Interviewer: How does a small helical protein grip a surface crowded with acidic side chains and broken by nonpolar patches? That is the problem at this site on a bacterial anti-sigma factor antagonist.

The target sequence is: MLNGDSIMEEKQINFTEKDINEVTVMCIKDERLDSRISHLYKQEFVKMKDAGIHDVVVDLSDVDFIDSSGLGSLLLGRRLFTADEGDLRIVGAHEKVSKMFEIAKLDRVFEFFDDLDSAVESFNEADV

The starting minibinder is: SIEDLSPKNRRRVEEHERFIEEIRREKGGDAERIVRETREAAAALALRIGNMDLARYIRTLLA

Predicted complex (target, then binder):
């Protein structure tokens, strides 16, 4: 996949995106965020950064499994967005997924929220 | 016009334009093709997230 026209249909990701109160919410619909697709999510985060989007919430409520590759893609996204004084914040991580963040020592790197409204509003709290 | 955008959307445009200027400095003869492709991608993303004001503004920059 080197010049942008080599994307194979078999390697697709399933997600939706929308602005809520001018925060971009990405809802990941893939049940497994792992090495098979993590590179494609990295590409999506780069597209967001290139478009000037840097206040992002990732909704993991439909995600049943994440491994180190998946965690790495989220970490890359956060690094891209914090470079523009934004962040990548997490909502909807279930107990199994939340444990993977903890095992990887990323539970203090990301901000986690129980519901979408709280995550979205958190981008307004820092602005006084 | 950029004045019609919300403060957050205006900042999004400003960050995107900084990236556009990096492309122009780096790419030389290919720069304008890559700029056009980059703006088209940004407009498509704005549409996907439902931000019509942002999408419309970026499209005014496509010549």
């Amino acid at each position: 996949m080197l010049n942008g026209d080599s994307i194979m249909e078999e390697k697709q990701i399933n997600f939706t995106e929308k602005d809520i109160n001018e925060v971009t919410v990405m809802c990941i619909k893939d049940e497994r965020l792992d090495s098979r697709i993590s590179h494609l999510y990295k590409q999506e985060f780069v597209k967001m950064k290139d478009a000037g989007i840097h206040d992002v919430v990732v909704d993991l409520s439909d995600v049943d499994f994440i491994d180190s590759s998946g965690l790495g893609s989220l970490l890359l996204g956060r690094r891209l967005f914090t470079a523009d004084e934004g962040d990548l914040r997490i909502v909807g991580a279930h107990e199994k997924v939340s444990k993977m963040f903890e095992i990887a020592k990323l539970d203090r790197v990301f901000e986690f929220f129980d519901d979408l409204d709280s995550a979205v509003e958190s981008f307004n709290e820092a602005d006084v | 016009s950029i004045e019609d955008l919300s403060p957050k959307n205006r900042r999004r445009v400003e960050e995107h334009e900084r990236f556009i200027e990096e492309i122009r400095r780096e790419k030389g003869g290919d720069a304008e093709r890559i700029v056009r492709e980059t703006r088209e991608a940004a407009a498509a993303l704005a549409l996907r997230i439902g931000n019509m004001d942002l999408a419309r503004y970026i499209r005014t920059l496509l010549a």

Designer: It has to offer both charge pairing and close packing. All structures and binding changes here are computed, not measured.

Interviewer: The first trial edits the binder with R12->F, E15->S and R48->K. R12 bonds to target D19, E22 and T24, E15 sits against target D84, and R48 pairs with target E17 and E44. How does predicted binding respond?

Designer: It becomes far less favourable, and no reliable complex emerges. Losing R12's polar network is a plausible cause, though the edits aren't separated.

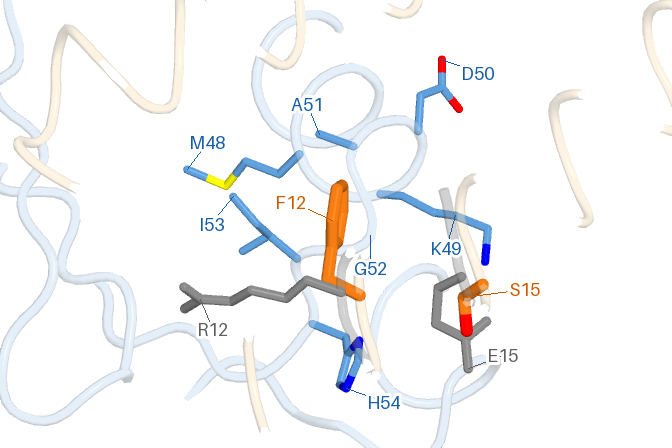
R12->F and E15->S overlaid on the starting pose near target G52, I53 and H54, with old side chains gray, new ones orange and the target blue. Each close-up shows one of several predicted models, with close polar atoms joined by dashes; the description keeps to bonds found in a majority of the models.

Interviewer: Take L45->K, in helix 2, where leucine rests on target M48 and I53. Describe the change in predicted affinity.

Designer: It falls. Lysine forms salt bridges with target E17 and E44, but here these apparently don't repay the lost nonpolar packing.

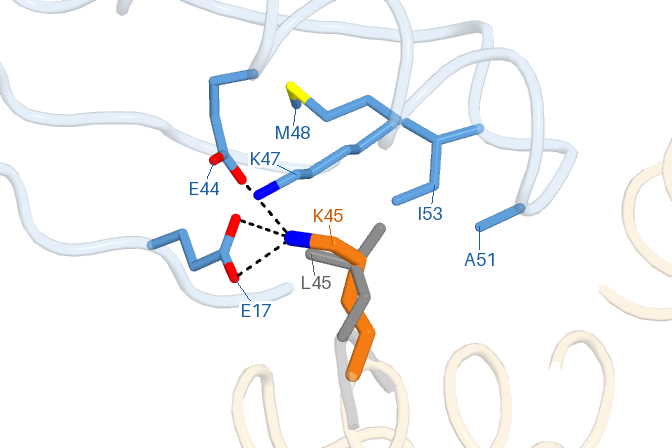
L45->K near target E17, E44, M48 and I53.

Interviewer: Now L45->K comes with E15->I, replacing the acid beside target D84, and T60->S, which has no steady target contact. Would this bind less well than the starting design?

Designer: No, it is predicted to bind far better and becomes the current lead. I15 packs against target G52, H54 and D84, and binder R18 gains a salt bridge to D84. K45 now combines its salt bridges with packing that includes target M48 and I53. Relieving acid-to-acid repulsion probably helps, but E15->I is never tested alone.

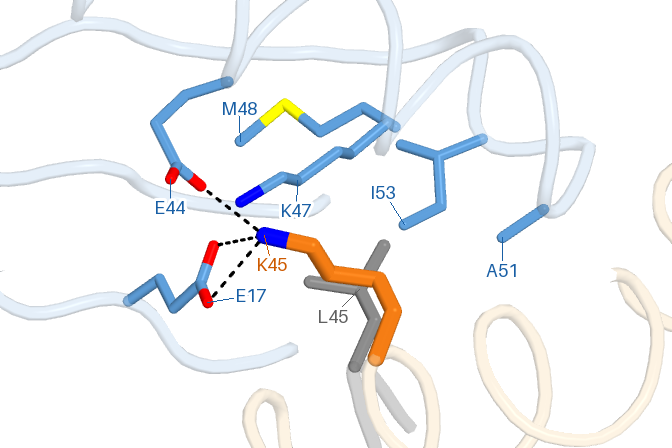
L45->K among target E17, E44, K47, M48, A51 and I53.

Interviewer: Consider K8->H, R12->Y and I15->N in helix 1. K8 touches target E22, D55 and N124, R12 holds its network, and I15 lies against target H54. Is this a stronger binder?

Designer: No, far weaker by prediction, with no dependable pose. Removing positive charge and nonpolar packing together may be too much.

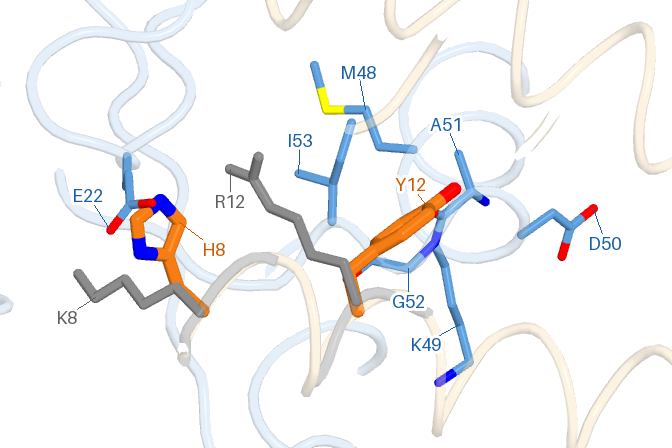
R12->Y and K8->H overlaid on the lead's pose near target E22, G52 and I53.

Interviewer: What does I49->Y do to computed binding? This helix 2 isoleucine packs against target E17, K18, D19 and I53, and its backbone hydrogen-bonds to D19's.

Designer: Favourability drops sharply, leaving no trustworthy placement. With the backbones so close, the fit may be specific to isoleucine's shape.

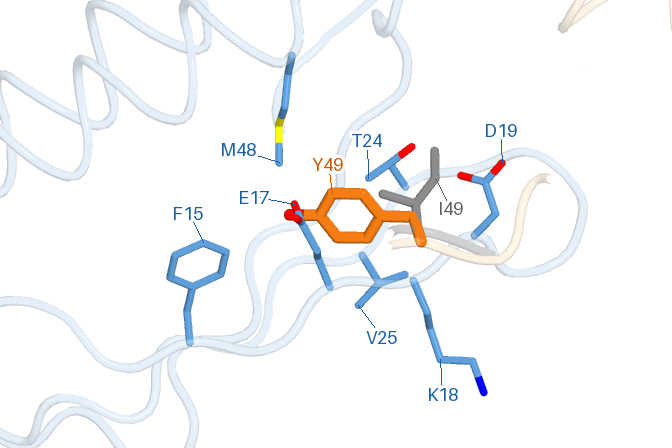
I49->Y overlaid on the lead's pose near target E17, K18 and D19.

Interviewer: Next come S6->E, R12->E and R48->K. S6 and R12 both hydrogen-bond to target E22, and R48 pairs with target E17. What happens to predicted affinity?

Designer: It falls steeply, and the binding geometry is uncertain. The new glutamates would face an acidic patch, so repulsion is likely.

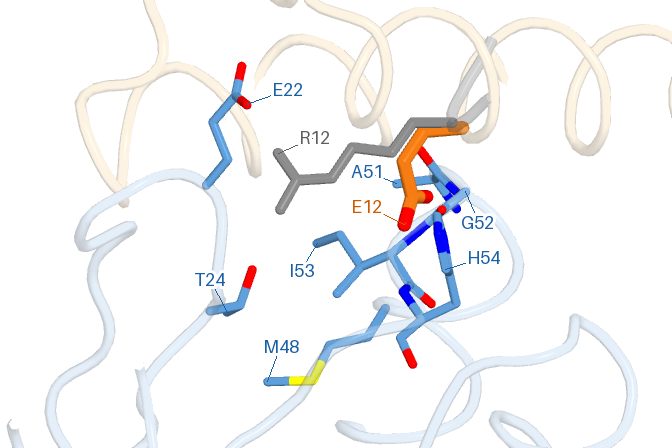
R12->E overlaid on the lead's pose near target E22 and T24.

Interviewer: Would A42->F, K45->N and N51->S bind less well? A42 touches target A51, K45 bridges target E17 and E44, and N51 hydrogen-bonds to target D19.

Designer: Yes, much less well in the prediction, which finds no convincing pose. Crowding at binder position 42 or lost polar bonds could be responsible.

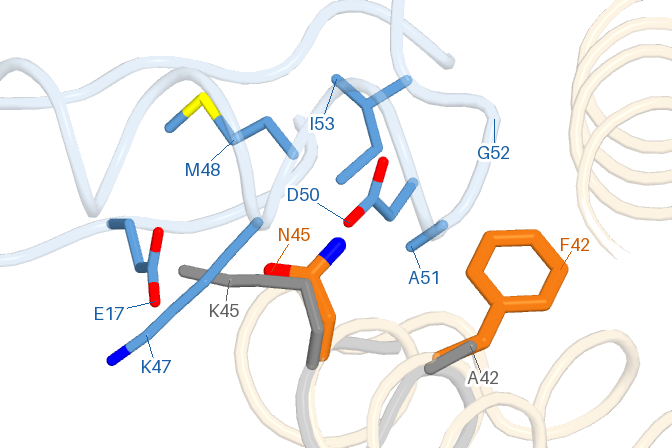
K45->N and A42->F overlaid on the lead's pose near target E17, M48 and A51.

Interviewer: A55->Y changes a helix 3 residue with no steady target contact. Is that a stronger binder?

Designer: Yes, it is predicted stronger and becomes the current lead. Tyrosine makes no steady contact either, so the interface doesn't explain the gain.

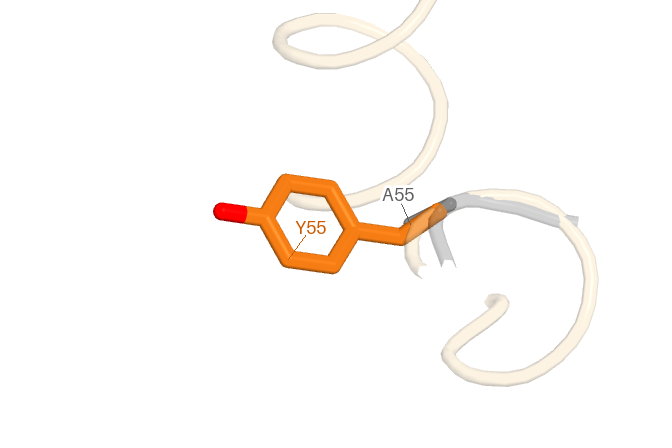
A55->Y, with no target residue close enough to draw.

Interviewer: How do R11->K, R12->N and I49->F affect modelled binding? R11 leans on target H54, while R12 and I49 both engage target D19.

Designer: It becomes much less favourable, with no settled pose. Disturbing both of those links to D19 may be the trouble.

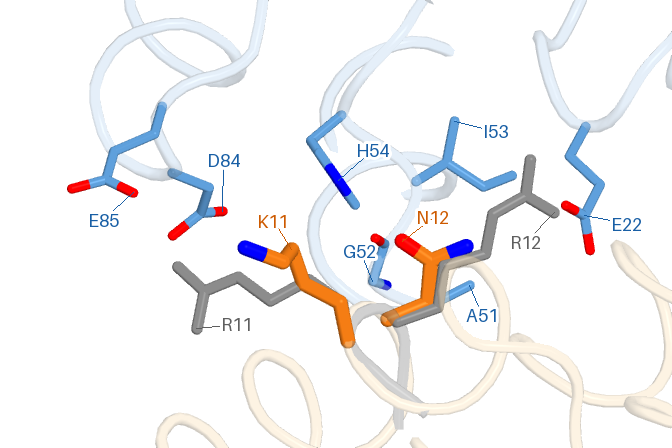
R12->N and R11->K overlaid on the lead's pose near target E22, H54 and D84.

Interviewer: D4->E, R10->Q and T38->A all replace residues without steady target contacts. Describe the predicted affinity.

Designer: It rises, so all three carry forward in the current lead. None gains a steady contact, and K45 stops touching target K47, which leaves the improvement unexplained.

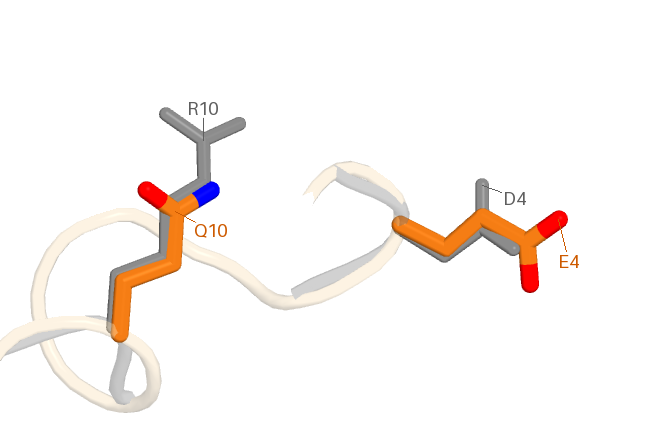
D4->E and R10->Q, with no target residue close enough to draw.

Interviewer: Would I49->K, replacing the isoleucine against target E17, K18 and D19, bind less well?

Designer: Yes, far less well as modelled, and no credible pose is found. Despite the nearby acids, this spot seems to need isoleucine's packing more than a charge.

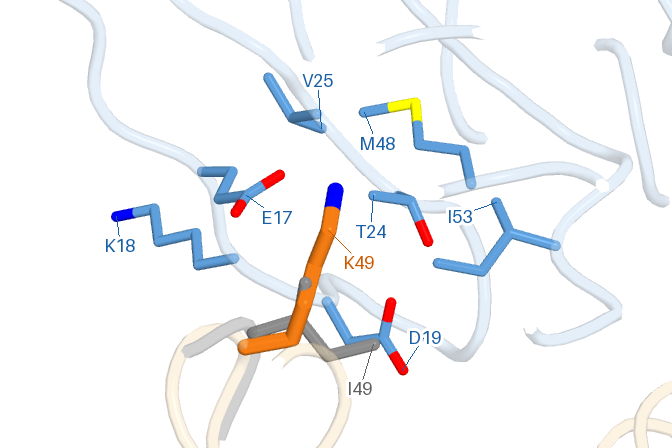
I49->K overlaid on the lead's pose near target E17, K18 and D19.

Interviewer: Take S6->R, F19->Y and R48->G. S6 bonds to target E22, F19 rests on target D50, and R48 contacts target F15 and E17. Is the variant stronger?

Designer: No, it is predicted far weaker, with its placement unresolved. Glycine forfeits a salt bridge and may loosen helix 2, though the other edits could contribute.

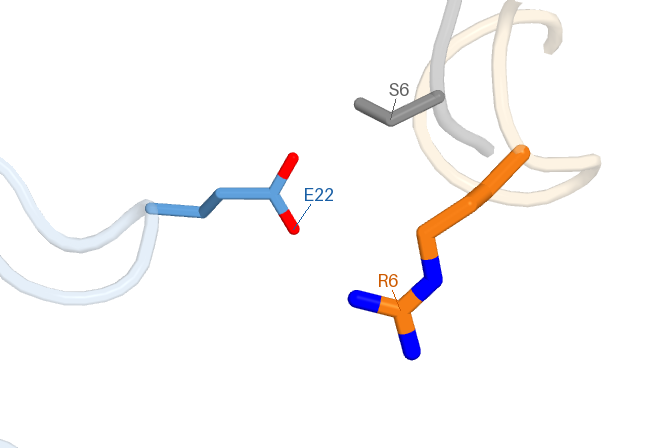
S6->R overlaid on the lead's pose near target E22.

Interviewer: What about R12->Y alone? The arginine bonds to target D19, T24 and the E22 backbone, and packs on target G52.

Designer: Predicted binding becomes far less favourable, without a reliable pose. This isolates R12, and suggests that a neutral ring cannot replace its charged, hydrogen-bonding guanidinium group.

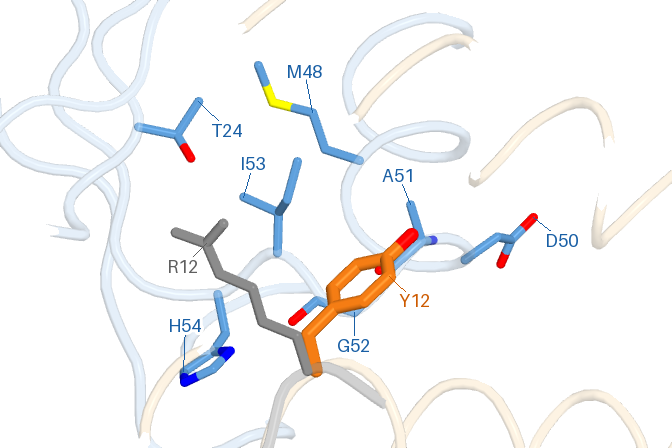
R12->Y overlaid on the lead's pose near target T24, G52 and I53.

Interviewer: H16->R replaces a helix 1 histidine that hydrogen-bonds to the backbone of target D50. How does predicted affinity change?

Designer: It falls sharply. Arginine touches target A51 but loses that bond, and binder K8 loses its bond to target N124. Histidine's shorter reach probably suits this backbone partner.

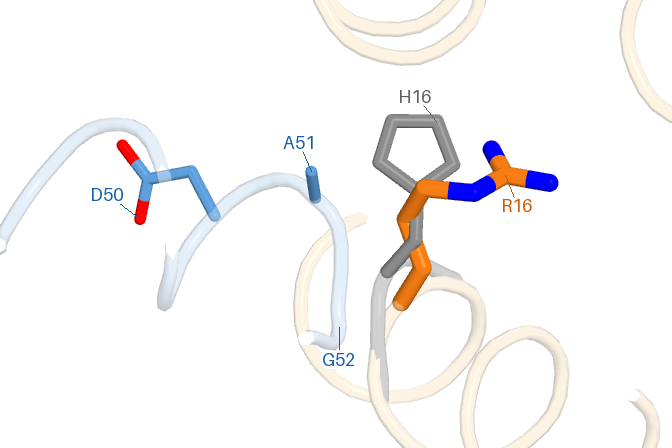
H16->R near target D50, A51 and G52.

Interviewer: Would R11->E, I15->L and I49->M bind less well? R11 and I15 touch target H54, and I49 lies along the target strand at E17 to D19.

Designer: Yes, far less well by prediction, with no dependable complex. Both isoleucine replacements stay nonpolar, so shape may matter, but the charge reversal clouds that reading.

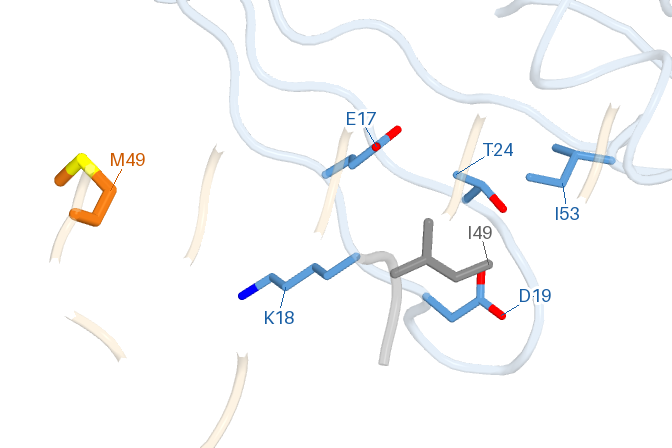
I49->M overlaid on the lead's pose near target E17, K18 and D19.

Interviewer: Is K45->R stronger? Lysine pairs with target E17 and E44 and packs on target A51 and I53.

Designer: No, it is predicted to be about equivalent, so lysine stays. Arginine keeps the salt bridges and trades the A51 and I53 packing for M48. Either long, positive side chain seems to serve.

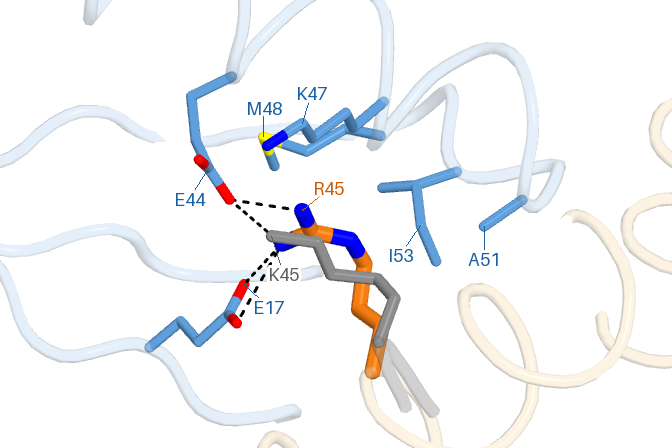
K45->R near target E17, E44 and M48.

Interviewer: How does computed binding respond to R12->K, R18->M and I49->F? R12 and I49 meet target D19, and R18 pairs with target D84.

Designer: It worsens greatly, and no pose is convincing. Lysine keeps the charge with fewer hydrogen-bonding options, but the lost R18 bridge or the ring at 49 could equally be responsible.

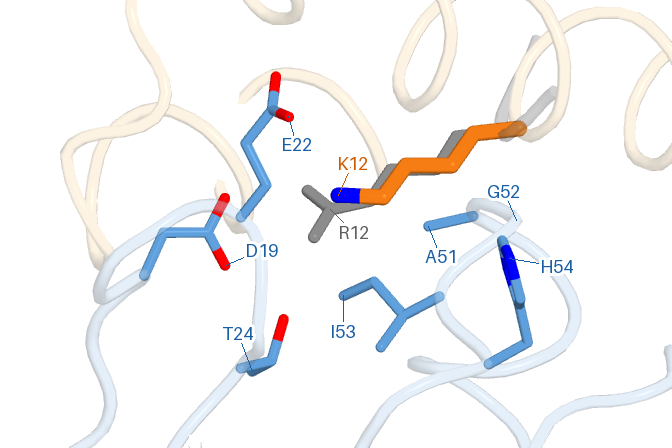
R12->K overlaid on the lead's pose near target D19, E22 and T24.

Interviewer: Describe predicted affinity after K8->E, R12->E and H16->F. The old residues bond to target D55, D19 and the D50 backbone, respectively.

Designer: It drops steeply, with no trustworthy pose. Acids would likely repel the former salt-bridge partners, and phenylalanine's ring cannot make histidine's hydrogen bond.

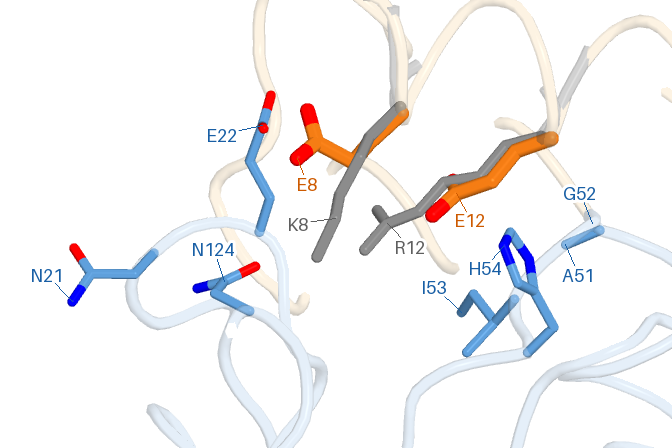
R12->E and K8->E overlaid on the lead's pose near target E22 and N124.

Interviewer: Would K8->R, K45->E and R48->D bind less well? K8 pairs with target D55, K45 with target E17 and E44, and R48 with E17.

Designer: Yes, it is predicted to bind far less well, and its position is unresolved. Placing acids opposite target E17 and E44 probably turns attraction into repulsion.

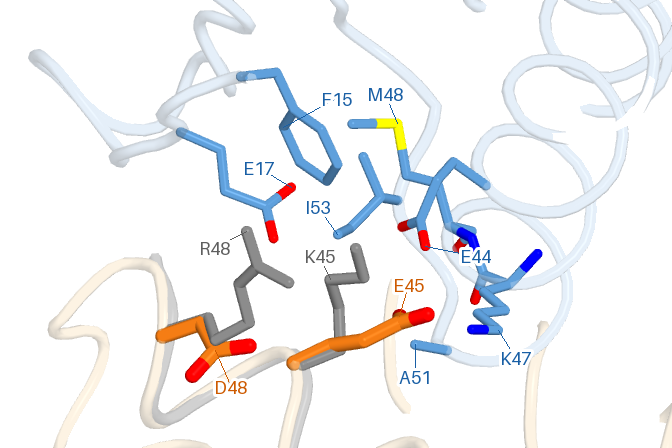
K45->E and R48->D overlaid on the lead's pose near target E17 and E44.

Interviewer: Which design is best overall?

Designer: The one carrying D4->E, R10->Q, E15->I, T38->A, L45->K, A55->Y and T60->S. It has a confidently modelled interface and is predicted to bind far better than the start.

Its sequence is: SIEELSPKNQRRVEIHERFIEEIRREKGGDAERIVREAREAAAAKALRIGNMDLYRYIRSLLA

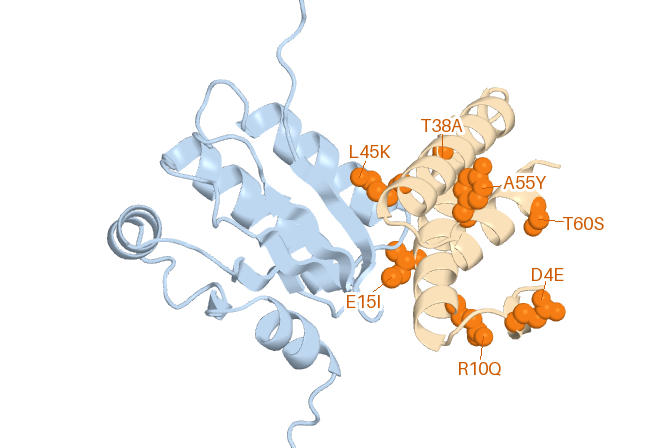
The final complex, with the target pale blue, the binder pale orange and changed side chains as orange spheres.

Interviewer: So what does this target want from a binder?

Designer: The predictions favor positive side chains facing its acids: binder R12 at target D19, K8 at D55, R18 at D84, R48 at E17, and lysine or arginine at 45 beside E17 and E44. Lysine there is favored only in company, in the design that also puts isoleucine at 15 in place of an acid beside target D84.

They also favor a precise fit, with binder I49 against the target strand and H16 bonded to the target D50 backbone. Single edits support keeping R12, H16 and I49, while the case for K8, I15, R18 and R48 rests on contacts and combined edits. Avoid acids opposite the target's acids, tyrosine at 12 or 49, and the assumption that extra positive charge always helps, since arginine at 16 and lysine at 49 both sharply weaken predicted binding.